# Editing an antibody Fv against a Microgenomates carrier domain

An isoleucine at the end of a helix, just before a glycine leads into a loop, is the landmark of this site on a carrier domain-containing protein from the Microgenomates group. The site also takes in an aspartate-rich stretch and a helical face bearing two lysines. All structures and binding effects here are computed, and none is measured.

Target: MDRQDILKTIQTVCSETIGIDPKEITPHADLRDDLGLSLPDIANILTNLQAPLHLVIPKEQVKSLLVDMVTVEDIITFVEDELVMS

Starting Fv: VH: EVKLEESGGGLVQPGGSMKLSCVASRFNLEFVIRNWVRQSPEKGLEWVAQIAPELYDYATHYAESVKGRFTISRDDSKSSVYLQMNNLRAEDTGIYYCTGGYYDNWGQGTLVTVSA VL: DIVMTQAAPSVPVTPGESVSISCRSSKSLVNSRGFNMLYWFLQRPGQSPQLLIYRGTKRASGVPDRFSGSGSGTAFTLRISRVEAEDVGVYYCMQDLEFPYTFGAGTKLELK

Predicted starting complex, target first:
Amino acid sequence: MDRQDILKTIQTVCSETIGIDPKEITPHADLRDDLGLSLPDIANILTNLQAPLHLVIPKEQVKSLLVDMVTVEDIITFVEDELVMS
Amino acid sequence: EVKLEESGGGLVQPGGSMKLSCVASRFNLEFVIRNWVRQSPEKGLEWVAQIAPELYDYATHYAESVKGRFTISRDDSKSSVYLQMNNLRAEDTGIYYCTGGYYDNWGQGTLVTVSA
Amino acid sequence: DIVMTQAAPSVPVTPGESVSISCRSSKSLVNSRGFNMLYWFLQRPGQSPQLLIYRGTKRASGVPDRFSGSGSGTAFTLRISRVEAEDVGVYYCMQDLEFPYTFGAGTKLELK
């Protein structure tokens, strides 16, 4: 799965669970300052990436990741790292 | 997309009690802020209550007109949000909707009628 | 409480026309991050409200591009270009800047 597939999955989760326009979701977008997402919104995205990407992200890991999730790129990089490790 | 379904409405006398439920499917909403909104001909759309996810310690907020009478709660293991309504009044009559944090998903609504 | 005012209770329209619906708030809706905490909904007859515009100007997923939101602070406009029959219903604005969240009284879009 390449970066474009991961980005598309993030866009789908955002549009389906919180209604954000997927065109707003680009790798350089700041999750809070550009997209206006709250910490719960970011946790929601991570949680709902598990099924389509075949990942397991324990709830406590979701919470700990929030400090490191500044941009959409940060989510993409995390997913890439998880896919390599699996 | 998220599917929300309210239930539990019906006819009740003033002073009575009723509990509404809202179940979510197709997506995990355990990190989503949840709201109840009601609609009546007299007051239109009126926000009623909110419950935050566990990340925010399940913090709750209420419209002044329902404080002390209504209690919002959630059970994330059942993908459900509840509204316990006590000491009901005629002005509580309306269609009750549950929504998510961005208001992009609404259920079909459940009718609550408070009449003598 | 923040009062949301939709001055027009109804707007008659002929299909194919463009219309604008206004909403004003009693207080600036700009939050600490610079977002306008303003939302537009359409409620078609017999249906639940549907989100059209979030954060004042952003089109929600799946909403046709003939819908657009503009404005900032205390004055907001929903524009519908080339109105279609399916656009008939009641349009509401809402704020979630601070509790209690509040709605406008609605503006009904009616066919002439």

Numbering runs sequentially along each chain. Each mutant is built on, and compared with, the best design so far, called the incumbent.

## The light chain loops and the heavy chain rim

Heavy Y56F with light F35K ranks far lower than the start. Originally, heavy Y56 in CDR-H2 rests on target P40, and light F35 in CDR-L1 covers target D33, D34 and G36. Lysine might seem a natural partner for those aspartates, but the mutant has no reliable pose, so neither edit can be singled out.

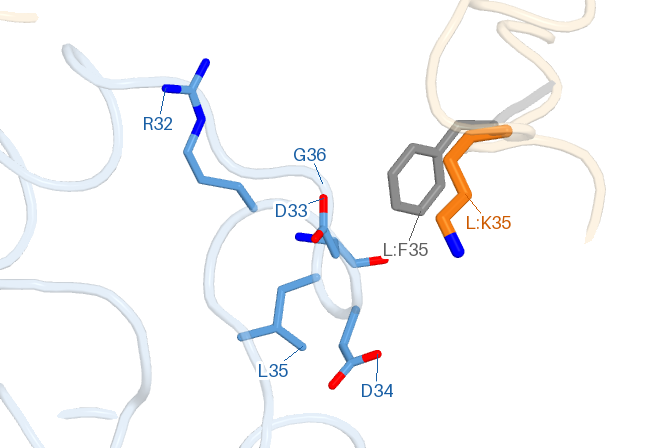
Light F35K laid onto the earlier pose, with the old side chain gray, the new one orange and target R32 through G36 blue. In every panel, a dashed line is a polar contact in that particular model; only those that persist from model to model count as bonds in the text.

Light A60Y, in CDR-L2, is predicted to be strongly deleterious. The alanine only grazes target G19. There may be no room for a tyrosine ring, though the mutant's placement is too uncertain to confirm that.

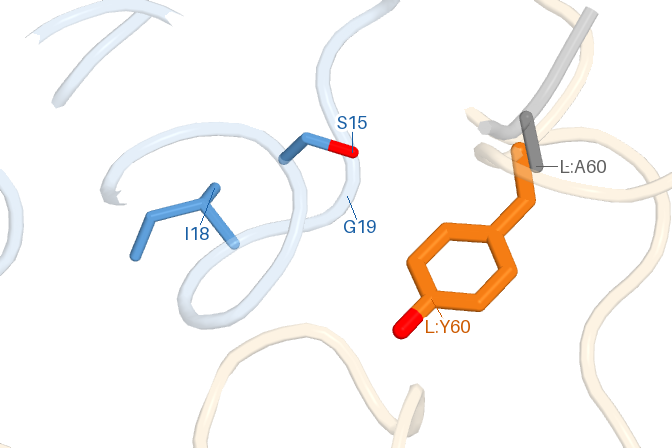
Light A60Y beside target S15, I18 and G19.

Light F35T alone ranks far lower. Where the ring lies across target D33, D34 and G36, threonine makes no lasting contact, probably because it is too short. Two hydrogen bonds appear elsewhere, while heavy E1 and V2 let go of target E16 and T17.

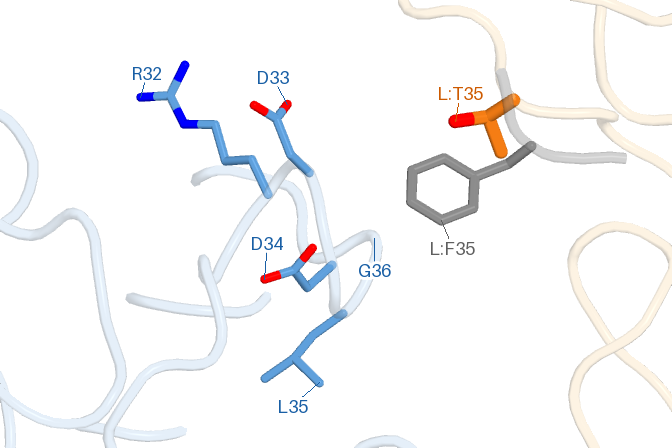
Light F35T with target R32 through G36.

Pairing heavy N28D with light R55N is predicted to be strongly deleterious. In the incumbent, heavy N28 in CDR-H1 touches target T47 and hydrogen-bonds through its backbone to target N48, while light R55 in CDR-L2 bonds to the backbone of target G36. No dependable pose emerges to show which edit matters.

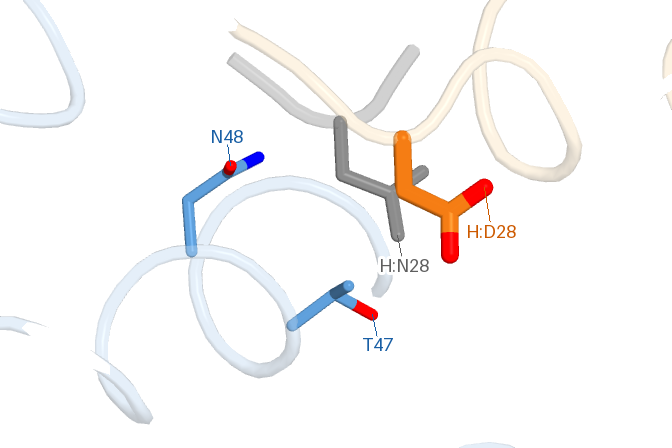
Heavy N28D laid onto the earlier pose, near target T47 and N48.

Heavy E54D, in CDR-H2, ranks lower. Glutamate forms a salt bridge with target K59, and the shorter aspartate pairs with both target K59 and K63. That looks like a gain, so the contacts do not explain the result.

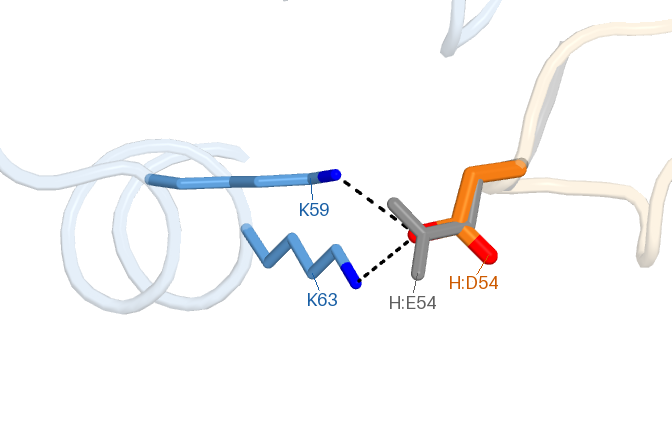
Heavy E54D with target K59 and K63.

The mutant carrying heavy F27L and light R59H ranks far lower. In CDR-H1, leucine keeps the ring's contacts with target E16 and T17 and adds target N48, but heavy E1 and V2 lose their hold on that same E16 and T17. Light position 59 stays marginal, brushing target D21 before and target G19 and D21 after. The heavy chain ring may help seat the neighbouring N-terminus, although the pairing leaves that open.

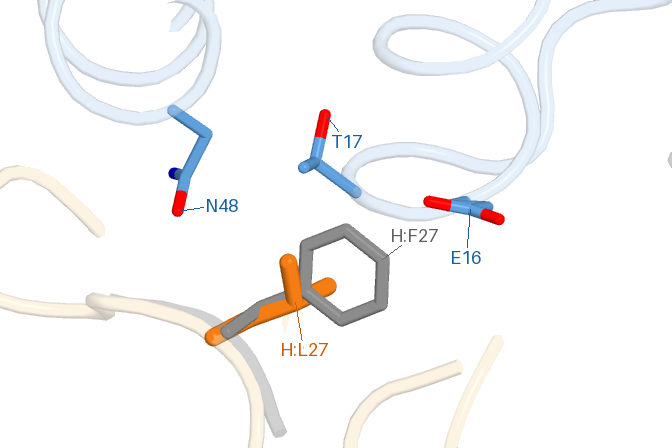
Heavy F27L against target E16, T17 and N48.

On its own, heavy F27I is predicted to be strongly deleterious. The ring that lies on target E16 and T17 is gone, and no trustworthy pose remains. Hydrophobicity alone seems insufficient here, and a flat aromatic shape may be what fits.

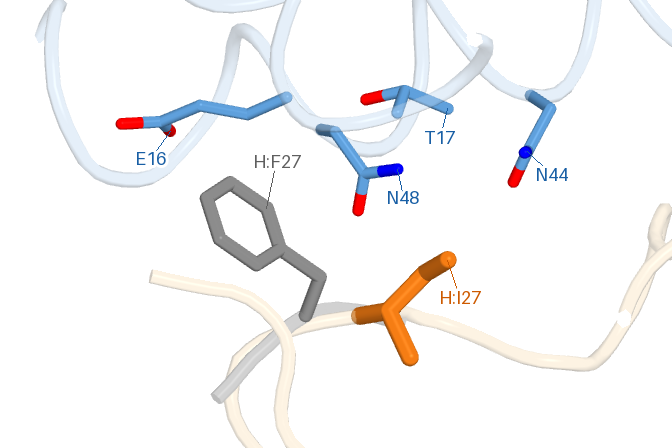
Heavy F27I with target E16, T17, N44 and N48.

Light F35H plus light Y54W ranks far lower, leaving the start as the incumbent. Framework residue light Y54 normally leans on target I20 and hydrogen-bonds to the backbone of target D21, while light F35 covers the aspartate stretch. Both replacements are still rings, but the model cannot place this mutant with confidence, and the cause is unresolved.

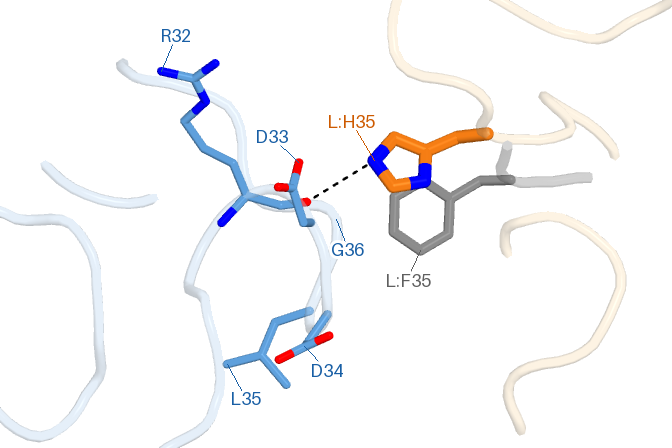
Light F35H beside target R32 through G36.

## CDR-H3 and the target's loop glycines

Heavy D104T with light R55Y ranks higher and becomes the incumbent. In CDR-H3, threonine stays against target G19 but gives up the aspartate's hydrogen bond to that backbone and its contact with target I18. Light Y55 keeps the hydrogen bond to the backbone of target G36 and now also lies against that residue. Glycine leaves its backbone open to a ring, and removing a charge beside an isoleucine could also help, so either edit may be responsible.

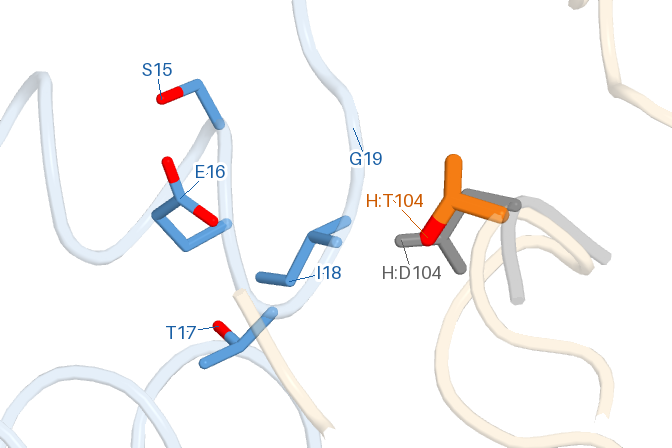
Heavy D104T with target S15 through G19.

Adding heavy L29I and heavy T104F is predicted to be beneficial, and both edits carry forward. Phenylalanine spreads over target E16, I18 and G19, where threonine reaches only the glycine. Heavy position 29, in CDR-H1, goes from a faint touch on target N44 to no stable contact. The ring's broader packing is the likelier explanation, though it is not tested alone.

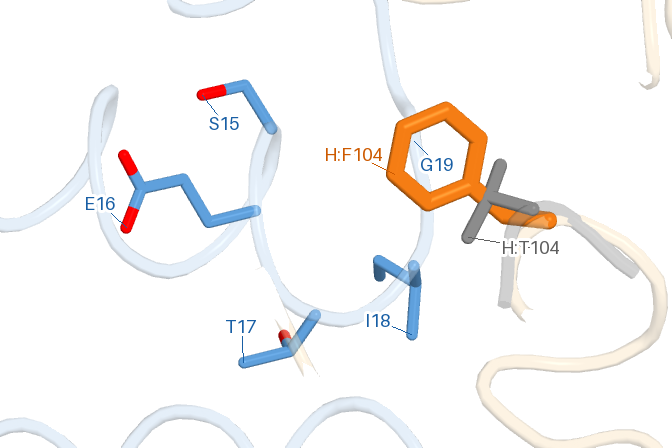
Heavy T104F with target S15 through G19.

## The aromatic residues around CDR-H3

Heavy Y56F combined with light F35N ranks far below the incumbent. Heavy F56 still sits on target P40. Light N35, however, only skims target R32 and G36, where the ring covers target D33 through G36. Heavy F31 gains target T47, but heavy E54 loses its bridge to target K63 and light Y54 its bond to target D21. The result echoes light F35T, which suggests that the missing ring is the main cost.

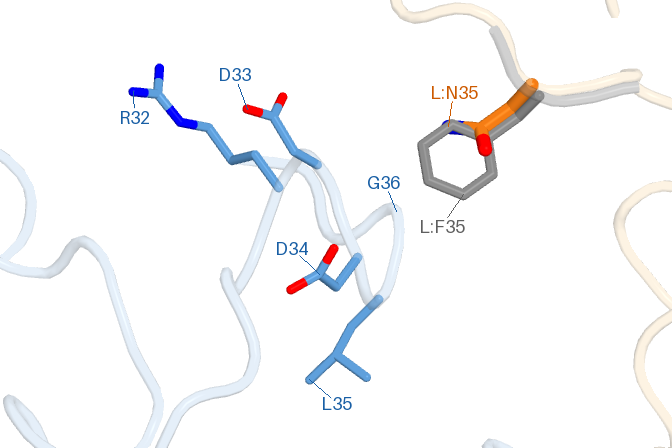
Light F35N near target R32 through G36.

Together, heavy Y56N and light Y55W are predicted to be deleterious. Asparagine hardly reaches target P40, giving up a ring-on-proline contact. Tryptophan lies against target L35 and G36 without the tyrosine's backbone hydrogen bond, and light F35 loses touch with target L35. Either edit could account for the drop.

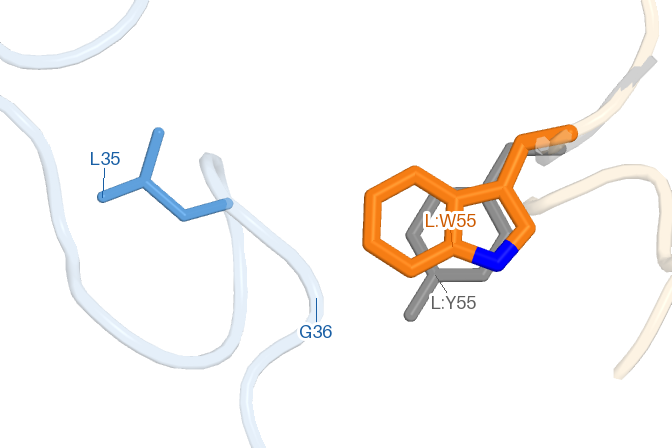
Light Y55W beside target L35 and G36.

Heavy G101L with light Y54T ranks far lower. The CDR-H3 glycine sits just within reach of target T17 and I18, and the tyrosine engages target I20 and D21, but neither replacement holds a contact. Heavy Y103 picks up target I18 and D41 while heavy V2, F27 and N28 each lose an interaction, suggesting a wider shift in the fit.

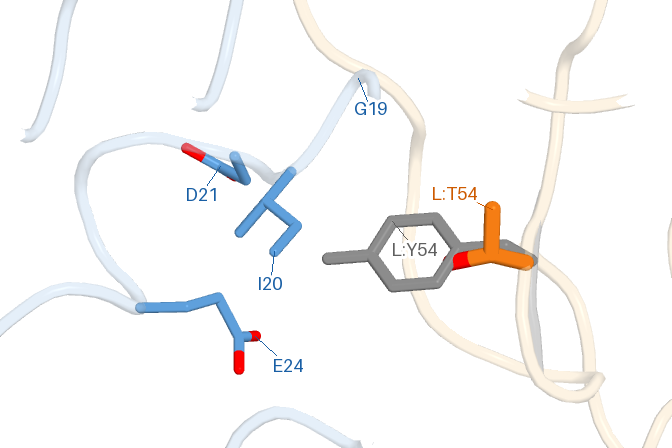
Light Y54T with target G19, I20, D21 and E24.

## Around target I18

Heavy Y102N, in CDR-H3, is predicted to be beneficial and joins the incumbent. The tyrosine touches and hydrogen-bonds to target D41, whereas asparagine settles against target I18. Elsewhere, heavy F31 gains target K59 and light Y54 loses its bond to target D21. The gain belongs to this single edit, but the contacts do not clearly explain it. Perhaps the smaller residue lets the loop seat more comfortably.

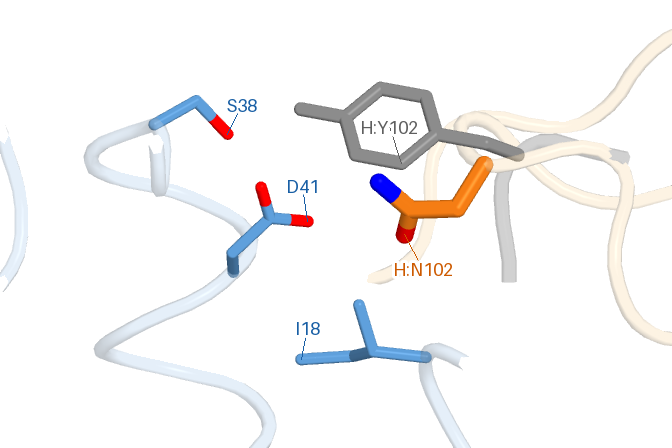
Heavy Y102N among target I18, S38 and D41.

Heavy N102M with heavy F104V ranks lower. Methionine adds target I20 to the contact with target I18, while valine keeps target I18 and G19 but falls short of target E16. Nearby contacts reshuffle: heavy F27 also leaves target E16, and heavy V2 and N105 engage it. Losing the broad ring may outweigh the methionine's extra reach, though the two edits are not separated.

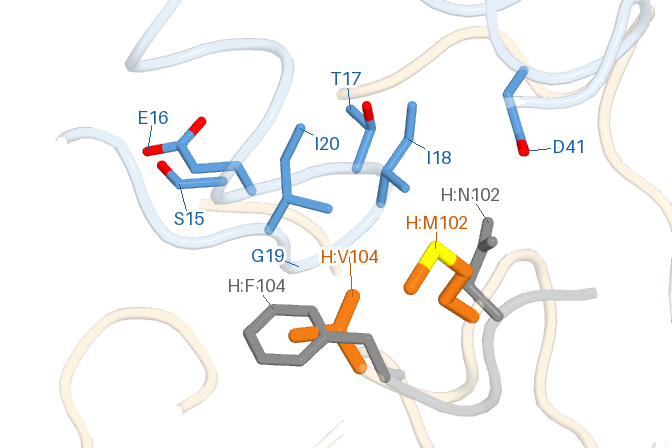
Heavy F104V and N102M with target S15 through I20 and D41.

## The charged flanks

On this incumbent, heavy E54D is predicted to be neutral and is not kept. Glutamate already bridges target K59 and K63 here. Aspartate preserves both bridges and presses against target K59, but it also approaches the like charge of target E60, so the effects may cancel. The same edit ranks lower on the starting design, a reminder that background matters.

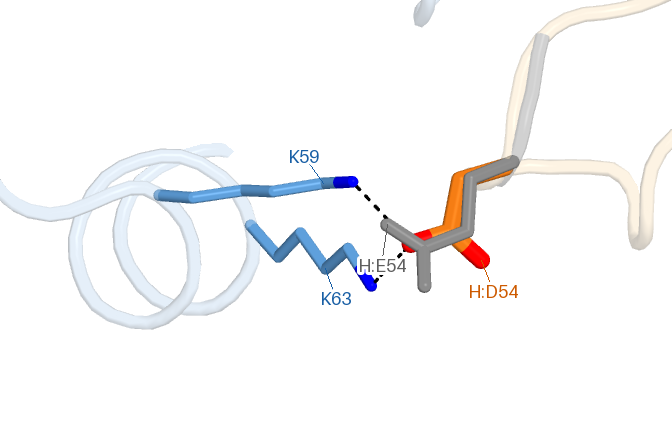
Heavy E54D beside target K59 and K63.

Light F35R with light Y55W ranks lower. Arginine trades the ring's packing on target D33 through G36 for hydrogen bonds to the backbone of target R32 and D33, with no salt bridge. Tryptophan again contacts target L35 and G36 without the tyrosine's hydrogen bond. New bonds from heavy E1 and N105 to target E16 apparently do not compensate.

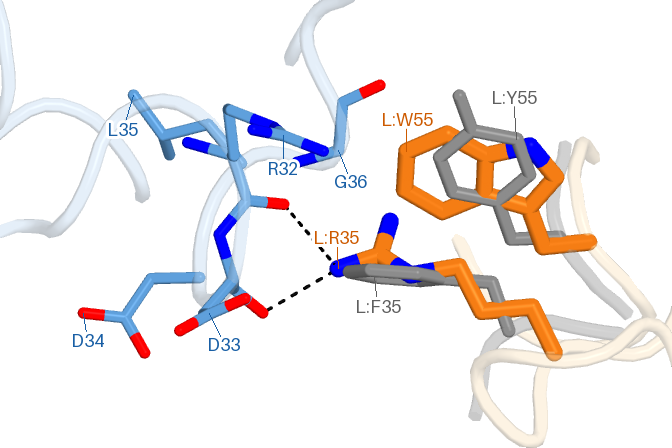
Light F35R and Y55W with target R32 through G36.

## The whole interface

The best design is the incumbent that carries heavy L29I, Y102N and D104F (by way of threonine) together with light R55Y. It ranks far higher than the start, and its interface is predicted with confidence.

Final Fv: VH: EVKLEESGGGLVQPGGSMKLSCVASRFNIEFVIRNWVRQSPEKGLEWVAQIAPELYDYATHYAESVKGRFTISRDDSKSSVYLQMNNLRAEDTGIYYCTGGNYFNWGQGTLVTVSA VL: DIVMTQAAPSVPVTPGESVSISCRSSKSLVNSRGFNMLYWFLQRPGQSPQLLIYYGTKRASGVPDRFSGSGSGTAFTLRISRVEAEDVGVYYCMQDLEFPYTFGAGTKLELK

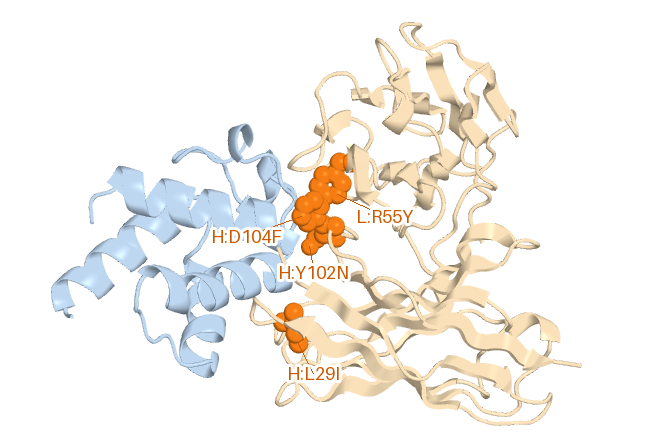
The final complex, with the target pale blue, the binder pale orange and side chains that differ from the start as orange spheres.

Although this target is acidic, the predictions mostly favor aromatic rings laid over its helix ends and glycine loops. They favor phenylalanine at heavy 104 across target E16, I18 and G19, at heavy 27 on target E16 and T17, and at light 35 over target D33 through G36. At heavy 102, next to target I18, they prefer a compact asparagine to tyrosine. Tyrosines suit light 54 on target I20, light 55 on target G36 and heavy 56 on target P40, though these preferences, like the one at heavy 104, rest on paired edits.

On the helical face, the modelled interface keeps glutamate at heavy 54 between target K59 and K63, along with hydrophobic heavy F31 and L55, which are never varied. The predictions argue against aliphatic replacements at heavy 27, polar or positive residues at light 35, and a bulky ring at light 60. Tryptophan at light 54 or 55 appears only in mutants that rank lower.